# An antibody Fv against a 4Fe-4S Wbl-type domain protein

The starting design was an antibody Fv set across the N-terminal helices of a 4Fe-4S Wbl-type domain-containing protein from Sphingomonadaceae. All structures and outcomes here are model predictions, untested by experiment.

Target: MNENDRRFLQGWGDELSPTLDENYELVTGMARVPVCVACPMAQWYKLEHPPSKPSEEPRQATLECFCTAYRGVMYDGRRVVTACDARLDALKSESGDLE

Starting design: VH: DVQLQESGPSLVKPSQTLSLTCSVTGDSLSSGLLSWIRKFPGNRLEYMGYVTSSGRTRYNPSLKSRISITRDTSKNQYYLDLNSVTTEDTATYYCANRNLDYWGQGTLVTVSA VL: DIVLTQSPATLSVTPGNSVSLSCRASQSINDYLHWYQQKSHESPRLLIKYASTLESGIPSRFSGSGSGTDFTLSINSVETEDFGMYFCQQGFTRLPTFGGGTKLEIK

Predicted starting complex, target first:
């Protein structure tokens, strides 16, 4: 994981979505951490991969992210968003409302 | 700069509730997540849990349902309650920020009859 | 739980010499390993974050290395103010864990 990605996650980890919070090891296990982990527009979900037969070893669960700004899946374990204007705009709106 | 300070009783009897306060002063704790950590005699550190700015909590399973971490948004204070204490809960208790780079000075709590 | 095993438990050194402290994780934690110093009657102080990144304000004689399961804190030319406890901490899981510590003392 890139040094800047880790600093990003560390600085914003307080408000992780419930799915990311409950599956934190799937985040820290990523090769690259997308900025979407700390984005108000991100909708994270976990995919289980049940085995075809009960005796088979289950595959590891994965995380995906749907972006409500771009209305599409922006993370599925392959491409990683490392900079995002929609995220910056959303954060400006939230910071103006902070106590 | 952020400053953190623990306060509360230094002596608690077994079976009672240990209650501590963490007061935050200086610039705001902008991320808002506050952690409680304790250090036992013998230098073992244990992460106890956290509360987020939105009030979400996560607790060390070793403390089971004995622990509660809360905040008072009007006072910029955070609270630790540990129920049904025993002498094994004797420790120095610290509060710290999200990244564990700002720590309070610590407060020693002795659990003794 | 991820267990962090620190060695040695105690390290005696003459000021001016260099030392290395070990922290070993029970499973891979990538580079989510942090180092702290705690002197008598003080709170822990963050020295190194993410295995090798020196925290602002920490003297350059401190350095960290490693990834995965094996991590090292190095102190080049130990000074008298460096004596005390050193802890490693993993941030790979949502609830971190700490190593048992290494006491650095004057020989």
């Amino acid at each position: 994981m890139n040094e800047n990605d880790r600093r990003f996650l560390q600085g914003w980890g307080d408000e992780l979505s419930p799915t990311l919070d409950e599956n934190y090891e799937l985040v820290t296990g990523m090769a690259r951490v997308p900025v979407c982990v700390a984005c108000p527009m991100a909708q994270w979900y976990k995919l289980e991969h049940p085995p075809s037969k009960p005796s088979e070893e289950p595959r590891q669960a994965t995380l995906e992210c749907f972006c409500t700004a771009y209305r599409g899946v922006m993370y599925d374990g392959r491409r990683v968003v490392t900079a995002c204007d929609a995220r910056l705009d959303a954060l400006k709106s939230e910071s103006g409302d902070l106590e | 700069d952020v400053q953190l300070q623990e306060s509360g009783p230094s002596l608690v009897k077994p079976s009672q509730t240990l209650s501590l306060t963490c007061s935050v002063t200086g610039d705001s704790l902008s991320s808002g997540l506050l952690s409680w950590i304790r250090k036992f005699p013998g230098n073992r550190l244990e992460y106890m849990g956290y509360v987020t700015s939105s009030g979400r909590t996560r607790y060390n399973p070793s403390l089971k349902s004995r622990i509660s971490i809360t905040r008072d948004t009007s006072k910029n204070q955070y609270y630790l309650d540990l129920n049904s204490v025993t002498t094994e809960d004797t420790a120095t208790y610290y509060c710290a920020n999200r990244n564990l780079d700002y720590w309070g000075q610590g407060t020693l709590v002795t659990v003794s009859a | 739980d991820i267990v962090l095993t620190q060695s040695p438990a105690t390290l005696s050194v003459t000021p001016g010499n260099s030392v290395s402290l070990s922290c070993r994780a029970s499973q891979s934690i990538n580079d989510y390993l942090h180092w702290y110093q705690q002197k008598s009657h003080e709170s822990p102080r963050l020295l190194i974050k993410y295995a090798s990144t020196l925290e602002s304000g920490i003297p350059s004689r401190f350095s960290g290395s490693g990834s995965g399961t094996d991590f090292t804190l190095s102190i080049n030319s130990v000074e008298t103010e460096d004596f005390g406890m050193y802890f490693c901490q993993q941030g790979f899981t949502r609830l971190p864990t700490f190593g048992g510590g290494t006491k650095l003392e004057i020989k």

Antibody residues are marked HC (heavy chain) or LC (light chain) and numbered sequentially along each chain; unmarked residues belong to the target.

The HC faced an acidic stretch, where HC Ser53 hydrogen-bonded to Asp14 and Glu15, while HC Arg56, HC Arg58 and LC Arg94 formed salt bridges with Asp21. The LC covered Arg6, Gln10 and the helix bearing Tyr24 and Thr28. Each step was compared with the reference, the best design up to that point.

## The acidic stretch and Arg6

In step 1, HC serine 31 to glycine and HC arginine 56 to lysine left the ranking about level. HC Lys56 paired with Asp21 and Glu22 but gave up the arginine's hydrogen bond to the Leu16 backbone, while HC Gly31 only grazed Asp14. The reference stayed.

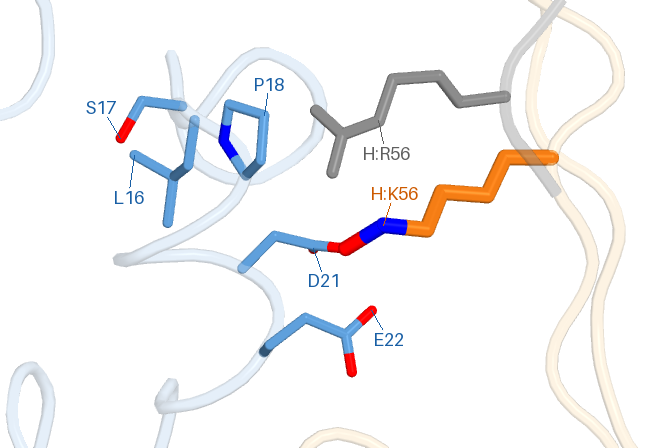
HC arginine 56 to lysine near Leu16, Asp21 and Glu22, with the old side chain gray, the new one orange and target residues blue. Only one of the repeated predictions is pictured each time, with dashes for its possible hydrogen bonds; the text counts only contacts that most of the models share.

Step 2, HC serine 31 to glycine with HC arginine 98 to serine, ranked better. HC Ser98 lay against Gly13 as the arginine had, and LC Tyr32 gained Leu9, although hydrogen bonds to Asp14 were lost. Smaller residues may have eased the fit, but neither was tested alone. Both were carried forward.

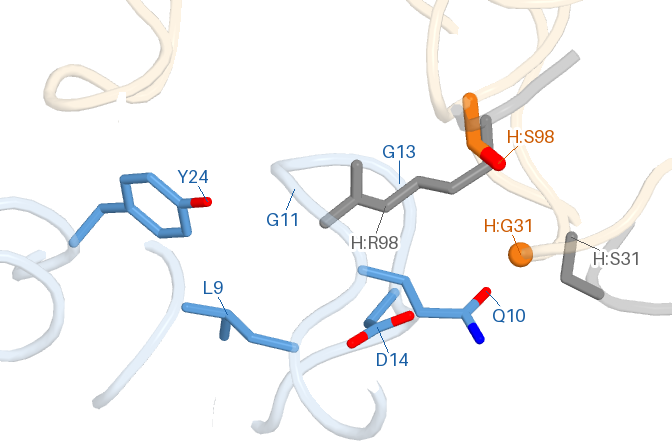
HC arginine 98 to serine and HC serine 31 to glycine, near Gln10, Gly13 and Asp14.

With LC aspartate 31 to glutamate in step 3, the modelled interface deteriorated. The salt bridge to Arg6 survived, while a distant one between HC Arg58 and Glu22 disappeared. The longer side chain may have fitted less well, though the contacts offered no clear cause.

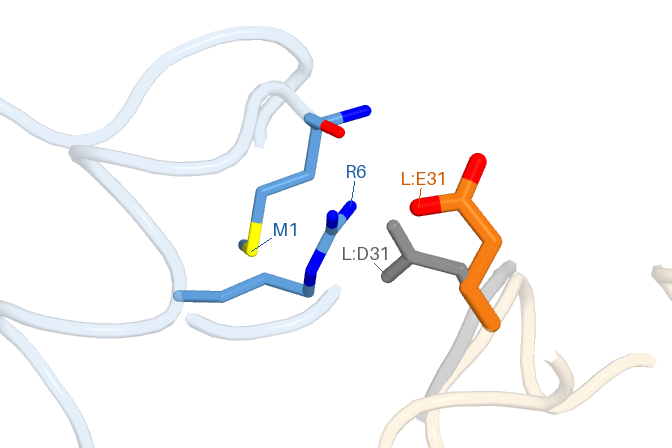
LC aspartate 31 to glutamate, beside Met1 and Arg6.

## The surfaces around Thr28, Asp14 and Gln10

Step 4 combined HC threonine 52 to lysine with LC tyrosine 32 to tryptophan, giving a better predicted binder. The pose shifted. Where the threonine had rested on Glu15, HC Lys52 lay along Asp14, hydrogen-bonded to the Leu16 backbone and paired with Asp21. LC Trp32 retained Met1, Leu9 and Thr28, added Arg6 and Gln10, and hydrogen-bonded to the Thr28 backbone. A long cation and a broader ring plausibly suited these surfaces, and both entered the reference.

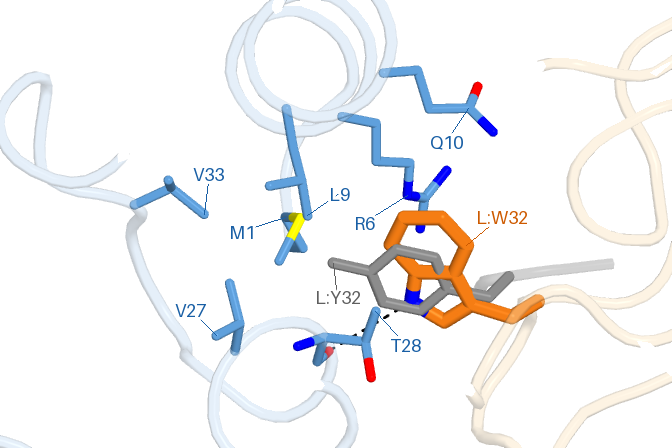
LC tyrosine 32 to tryptophan, among Met1, Arg6, Leu9, Gln10 and Thr28.

HC leucine 33 to arginine and HC serine 53 to threonine, in step 5, ranked far worse. HC Arg33 gained a salt bridge to Asp14 but lost the leucine's packing on Gly13. HC Thr53 dropped the serine's hydrogen bonds to Asp14, and HC Lys52 let go of Leu16. The new charge pair apparently could not offset the disrupted fit.

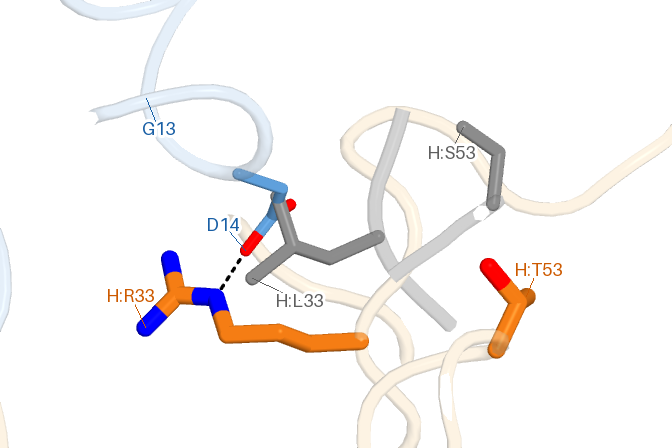
HC leucine 33 to arginine and HC serine 53 to threonine, beside Gly13 and Asp14.

In step 6, LC tyrosine 50 to alanine improved the modelled interface and was kept. The alanine still touched Arg6, without the tyrosine's hydrogen bond to Gln10. The contacts did not explain the gain; perhaps the ring had crowded the region shared with LC Trp32.

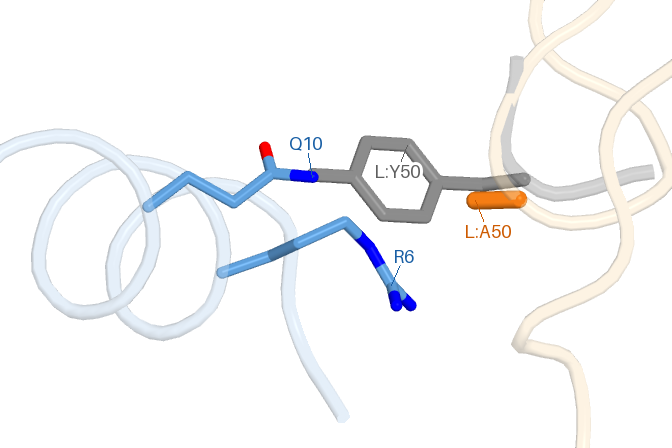
LC tyrosine 50 to alanine, facing Arg6 and Gln10.

Step 7, HC glycine 31 to serine with LC tryptophan 32 to tyrosine, was inferior by the score. The backbone hydrogen bond between HC Gly31 and Asp14 vanished. In a shifted pose, LC Tyr32 touched only Arg7 and Thr28, abandoning most of the tryptophan's surface. Either loss could have mattered.

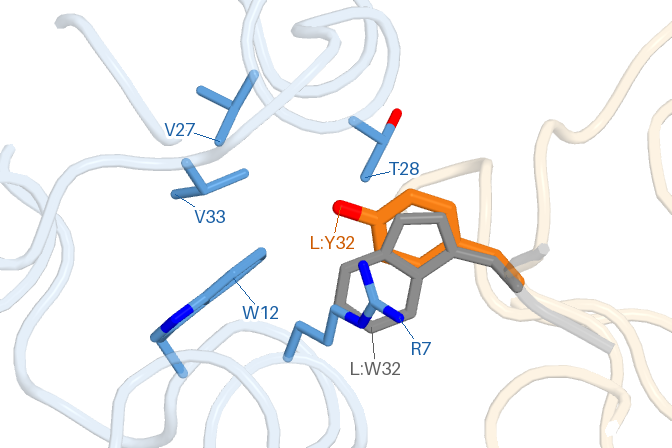
LC tryptophan 32 to tyrosine near Arg7 and Thr28, with the old binder laid onto the new pose.

Step 8 brought HC lysine 52 to asparagine, LC aspartate 31 to lysine and LC phenylalanine 92 to threonine, and ranked far worse. No reliable binding arrangement emerged. The substitutions removed a charge partner of Asp21, put a cation where Arg6 had found an anion, and took away the ring covering Glu25, Thr28 and Gly29. Their shares could not be separated.

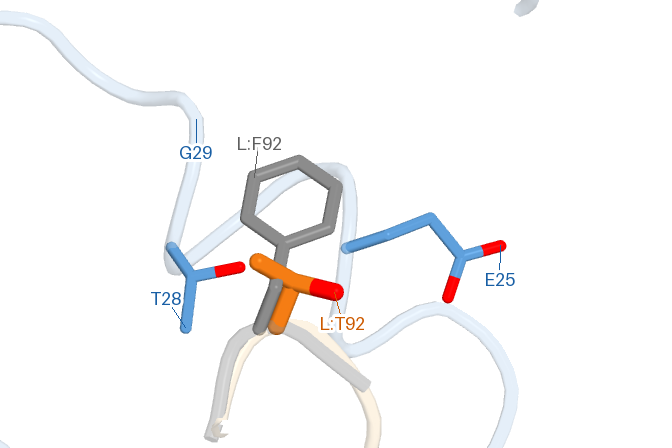
LC phenylalanine 92 to threonine near Glu25, Thr28 and Gly29, with the variant laid onto the earlier pose.

HC lysine 52 to threonine with LC tryptophan 32 to tyrosine made a poorer predicted binder in step 9. The pose moved, HC Thr52 returned to Glu15 in place of Asp14, Leu16 and Asp21, and LC Tyr32 kept only Leu9 and Thr28. This reversal of step 4 supported the lysine and tryptophan as a pair.

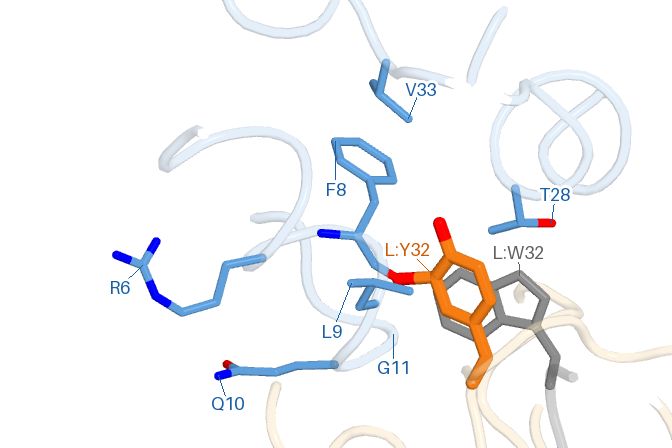
LC tryptophan 32 to tyrosine, near Arg6, Leu9, Gln10 and Thr28.

## Asp21 and the adjoining helix

In step 10, LC arginine 94 to glutamate ranked far worse. The arginine had paired with Asp21, hydrogen-bonded to the Gly13 backbone and lain against Tyr24. Glutamate instead placed a negative charge near Asp21, a likely repulsion, and HC contacts with Gly13 and Leu16 also lapsed.

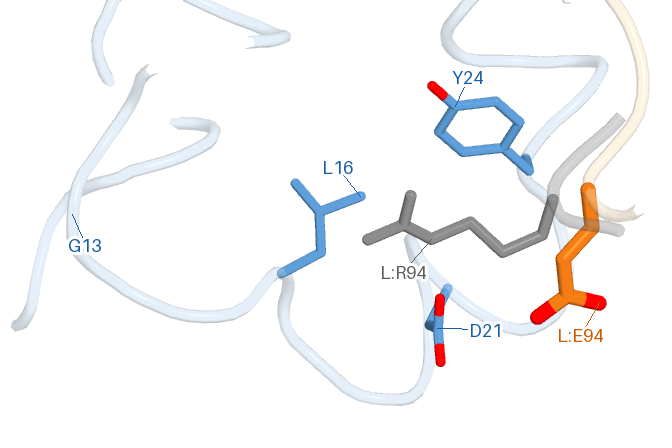
LC arginine 94 to glutamate, among Gly13, Leu16, Asp21 and Tyr24.

Step 11, with LC aspartate 31 to tyrosine, LC tryptophan 32 to leucine and LC arginine 94 to threonine, was far inferior by the score. The complex could not be modelled with confidence. Charge partners for Arg6 and Asp21 had gone together with the broad indole ring, so no single cause could be assigned.

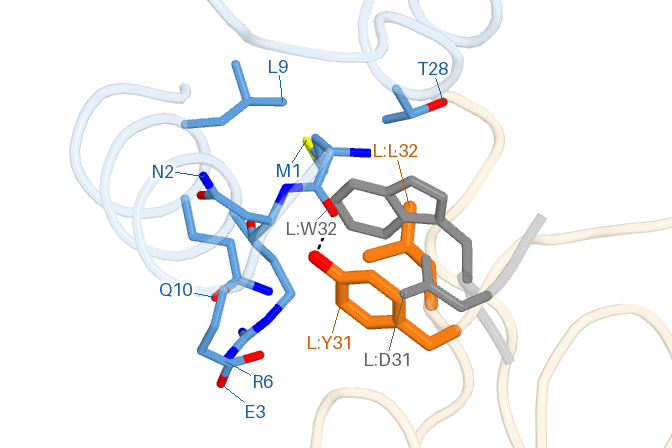
LC tryptophan 32 to leucine and LC aspartate 31 to tyrosine, near Met1, Arg6, Leu9 and Thr28.

The modelled interface deteriorated sharply in step 12, with HC tyrosine 50 to asparagine. The tyrosine had only brushed Asp21, and the asparagine made no lasting contact. Yet HC Gly31, HC Leu33 and HC Lys52 all lost interactions, suggesting that the ring supported the surrounding loops.

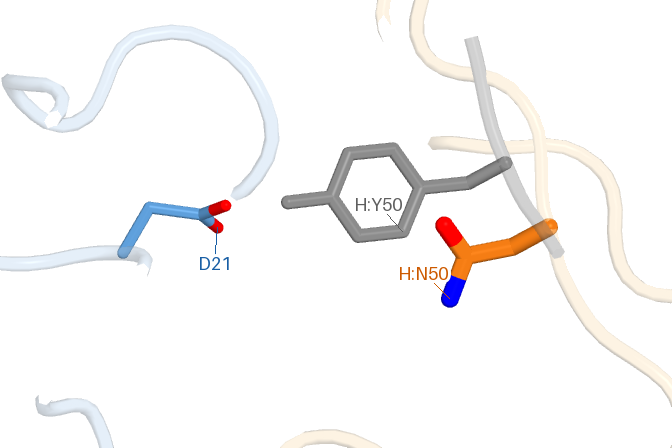
HC tyrosine 50 to asparagine, near Asp21.

Step 13 paired HC glycine 32 to histidine with LC glycine 91 to tyrosine and gave a much poorer predicted binder, with no dependable pose. HC Gly32 had sat lightly against Asp14, and LC Gly91 against Tyr24 and Thr28. One or both sites probably lacked room for a ring or needed glycine's flexibility.

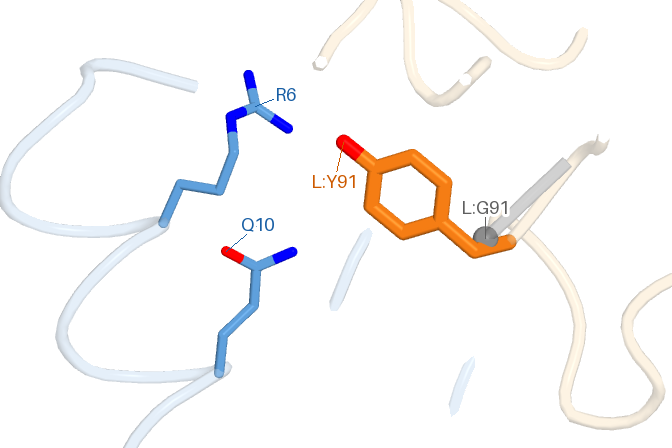
LC glycine 91 to tyrosine near Arg6 and Gln10, with the variant laid onto the earlier pose.

LC phenylalanine 92 to aspartate, in step 14, ranked far worse and left the docking uncertain. The phenylalanine had covered Glu25, Thr28 and Gly29 while its backbone hydrogen-bonded to Thr28. Losing that cover probably hurt, as threonine in step 8 also suggested, and a carboxylate near Glu25 may have added repulsion.

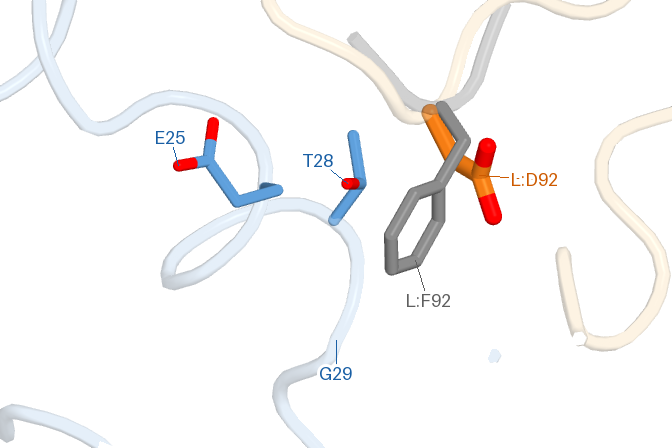
LC phenylalanine 92 to aspartate near Glu25, Thr28 and Gly29, with the variant laid onto the earlier pose.

In step 15, LC arginine 94 to tyrosine was far inferior by the score. The ring preserved packing on Tyr24 but lost the links to Asp21 and Gly13. Together with step 10, this implied that the site needed arginine's charge and hydrogen bonding, beyond mere bulk.

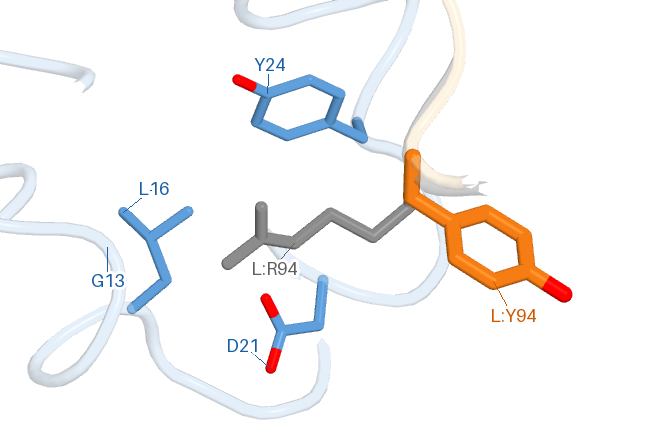
LC arginine 94 to tyrosine, among Gly13, Leu16, Asp21 and Tyr24.

Step 16 joined HC arginine 58 to glutamine, HC asparagine 99 to aspartate and LC proline 96 to alanine, and ranked better. HC Gln58 kept the hydrogen bond to the Asp21 backbone while releasing Glu22, and HC Lys52 gained packing on Asp21. HC Asp99 stayed against Gln10, and LC position 96 remained out of steady contact. Less crowding of cations around Asp21 may have helped, but no substitution was isolated. All were kept.

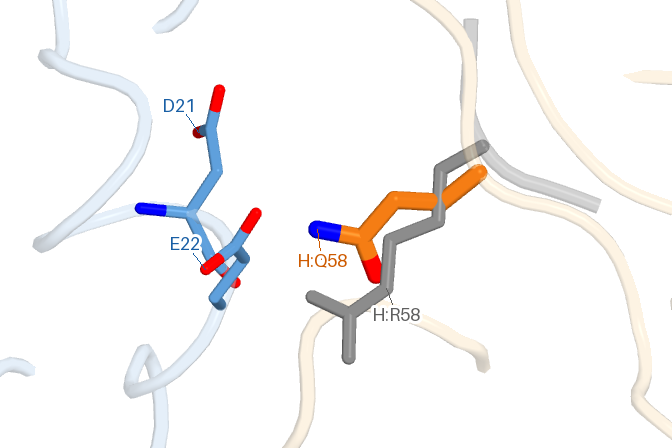
HC arginine 58 to glutamine, beside Asp21 and Glu22.

## The resulting complex

The design from step 16 was the best overall, ranking far better than the start with a confidently predicted interface.

Final design: VH: DVQLQESGPSLVKPSQTLSLTCSVTGDSLSGGLLSWIRKFPGNRLEYMGYVKSSGRTQYNPSLKSRISITRDTSKNQYYLDLNSVTTEDTATYYCANSDLDYWGQGTLVTVSA VL: DIVLTQSPATLSVTPGNSVSLSCRASQSINDWLHWYQQKSHESPRLLIKAASTLESGIPSRFSGSGSGTDFTLSINSVETEDFGMYFCQQGFTRLATFGGGTKLEIK

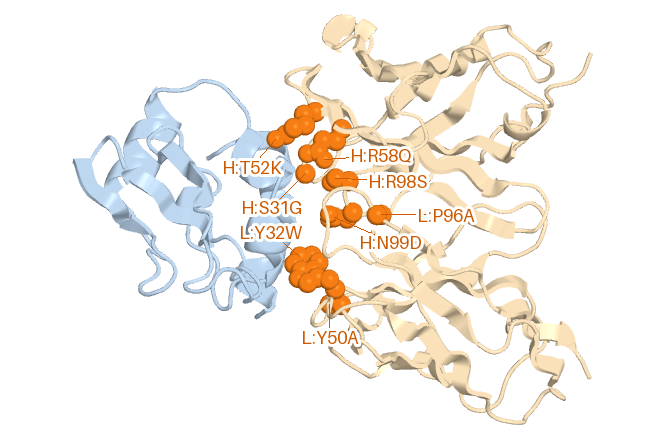
The whole final complex, with the target pale blue, the binder pale orange and side chains that differ from the start as orange spheres.

## What the target wants from a binder

The predictions favored long cations around Asp21 that also hydrogen-bonded to nearby target backbone: LC Arg94 most clearly, alongside HC Lys52 and HC Arg56. They favored broad aromatic rings around Thr28, supplied by LC Trp32 and LC Phe92, with the short acid LC Asp31 and the small LC Ala50 facing Arg6. Near Gly13 and Asp14, the preferred designs carried HC Gly31, HC Leu33 and HC Ser53, and HC Tyr50 mattered despite little direct contact.

The predictions disfavored acids at LC positions 92 and 94, exchanging LC Arg94 for an aromatic ring, and replacing HC Gly32 and LC Gly91 together with bulky residues. They also cautioned against adding a salt bridge at the expense of the surrounding fit.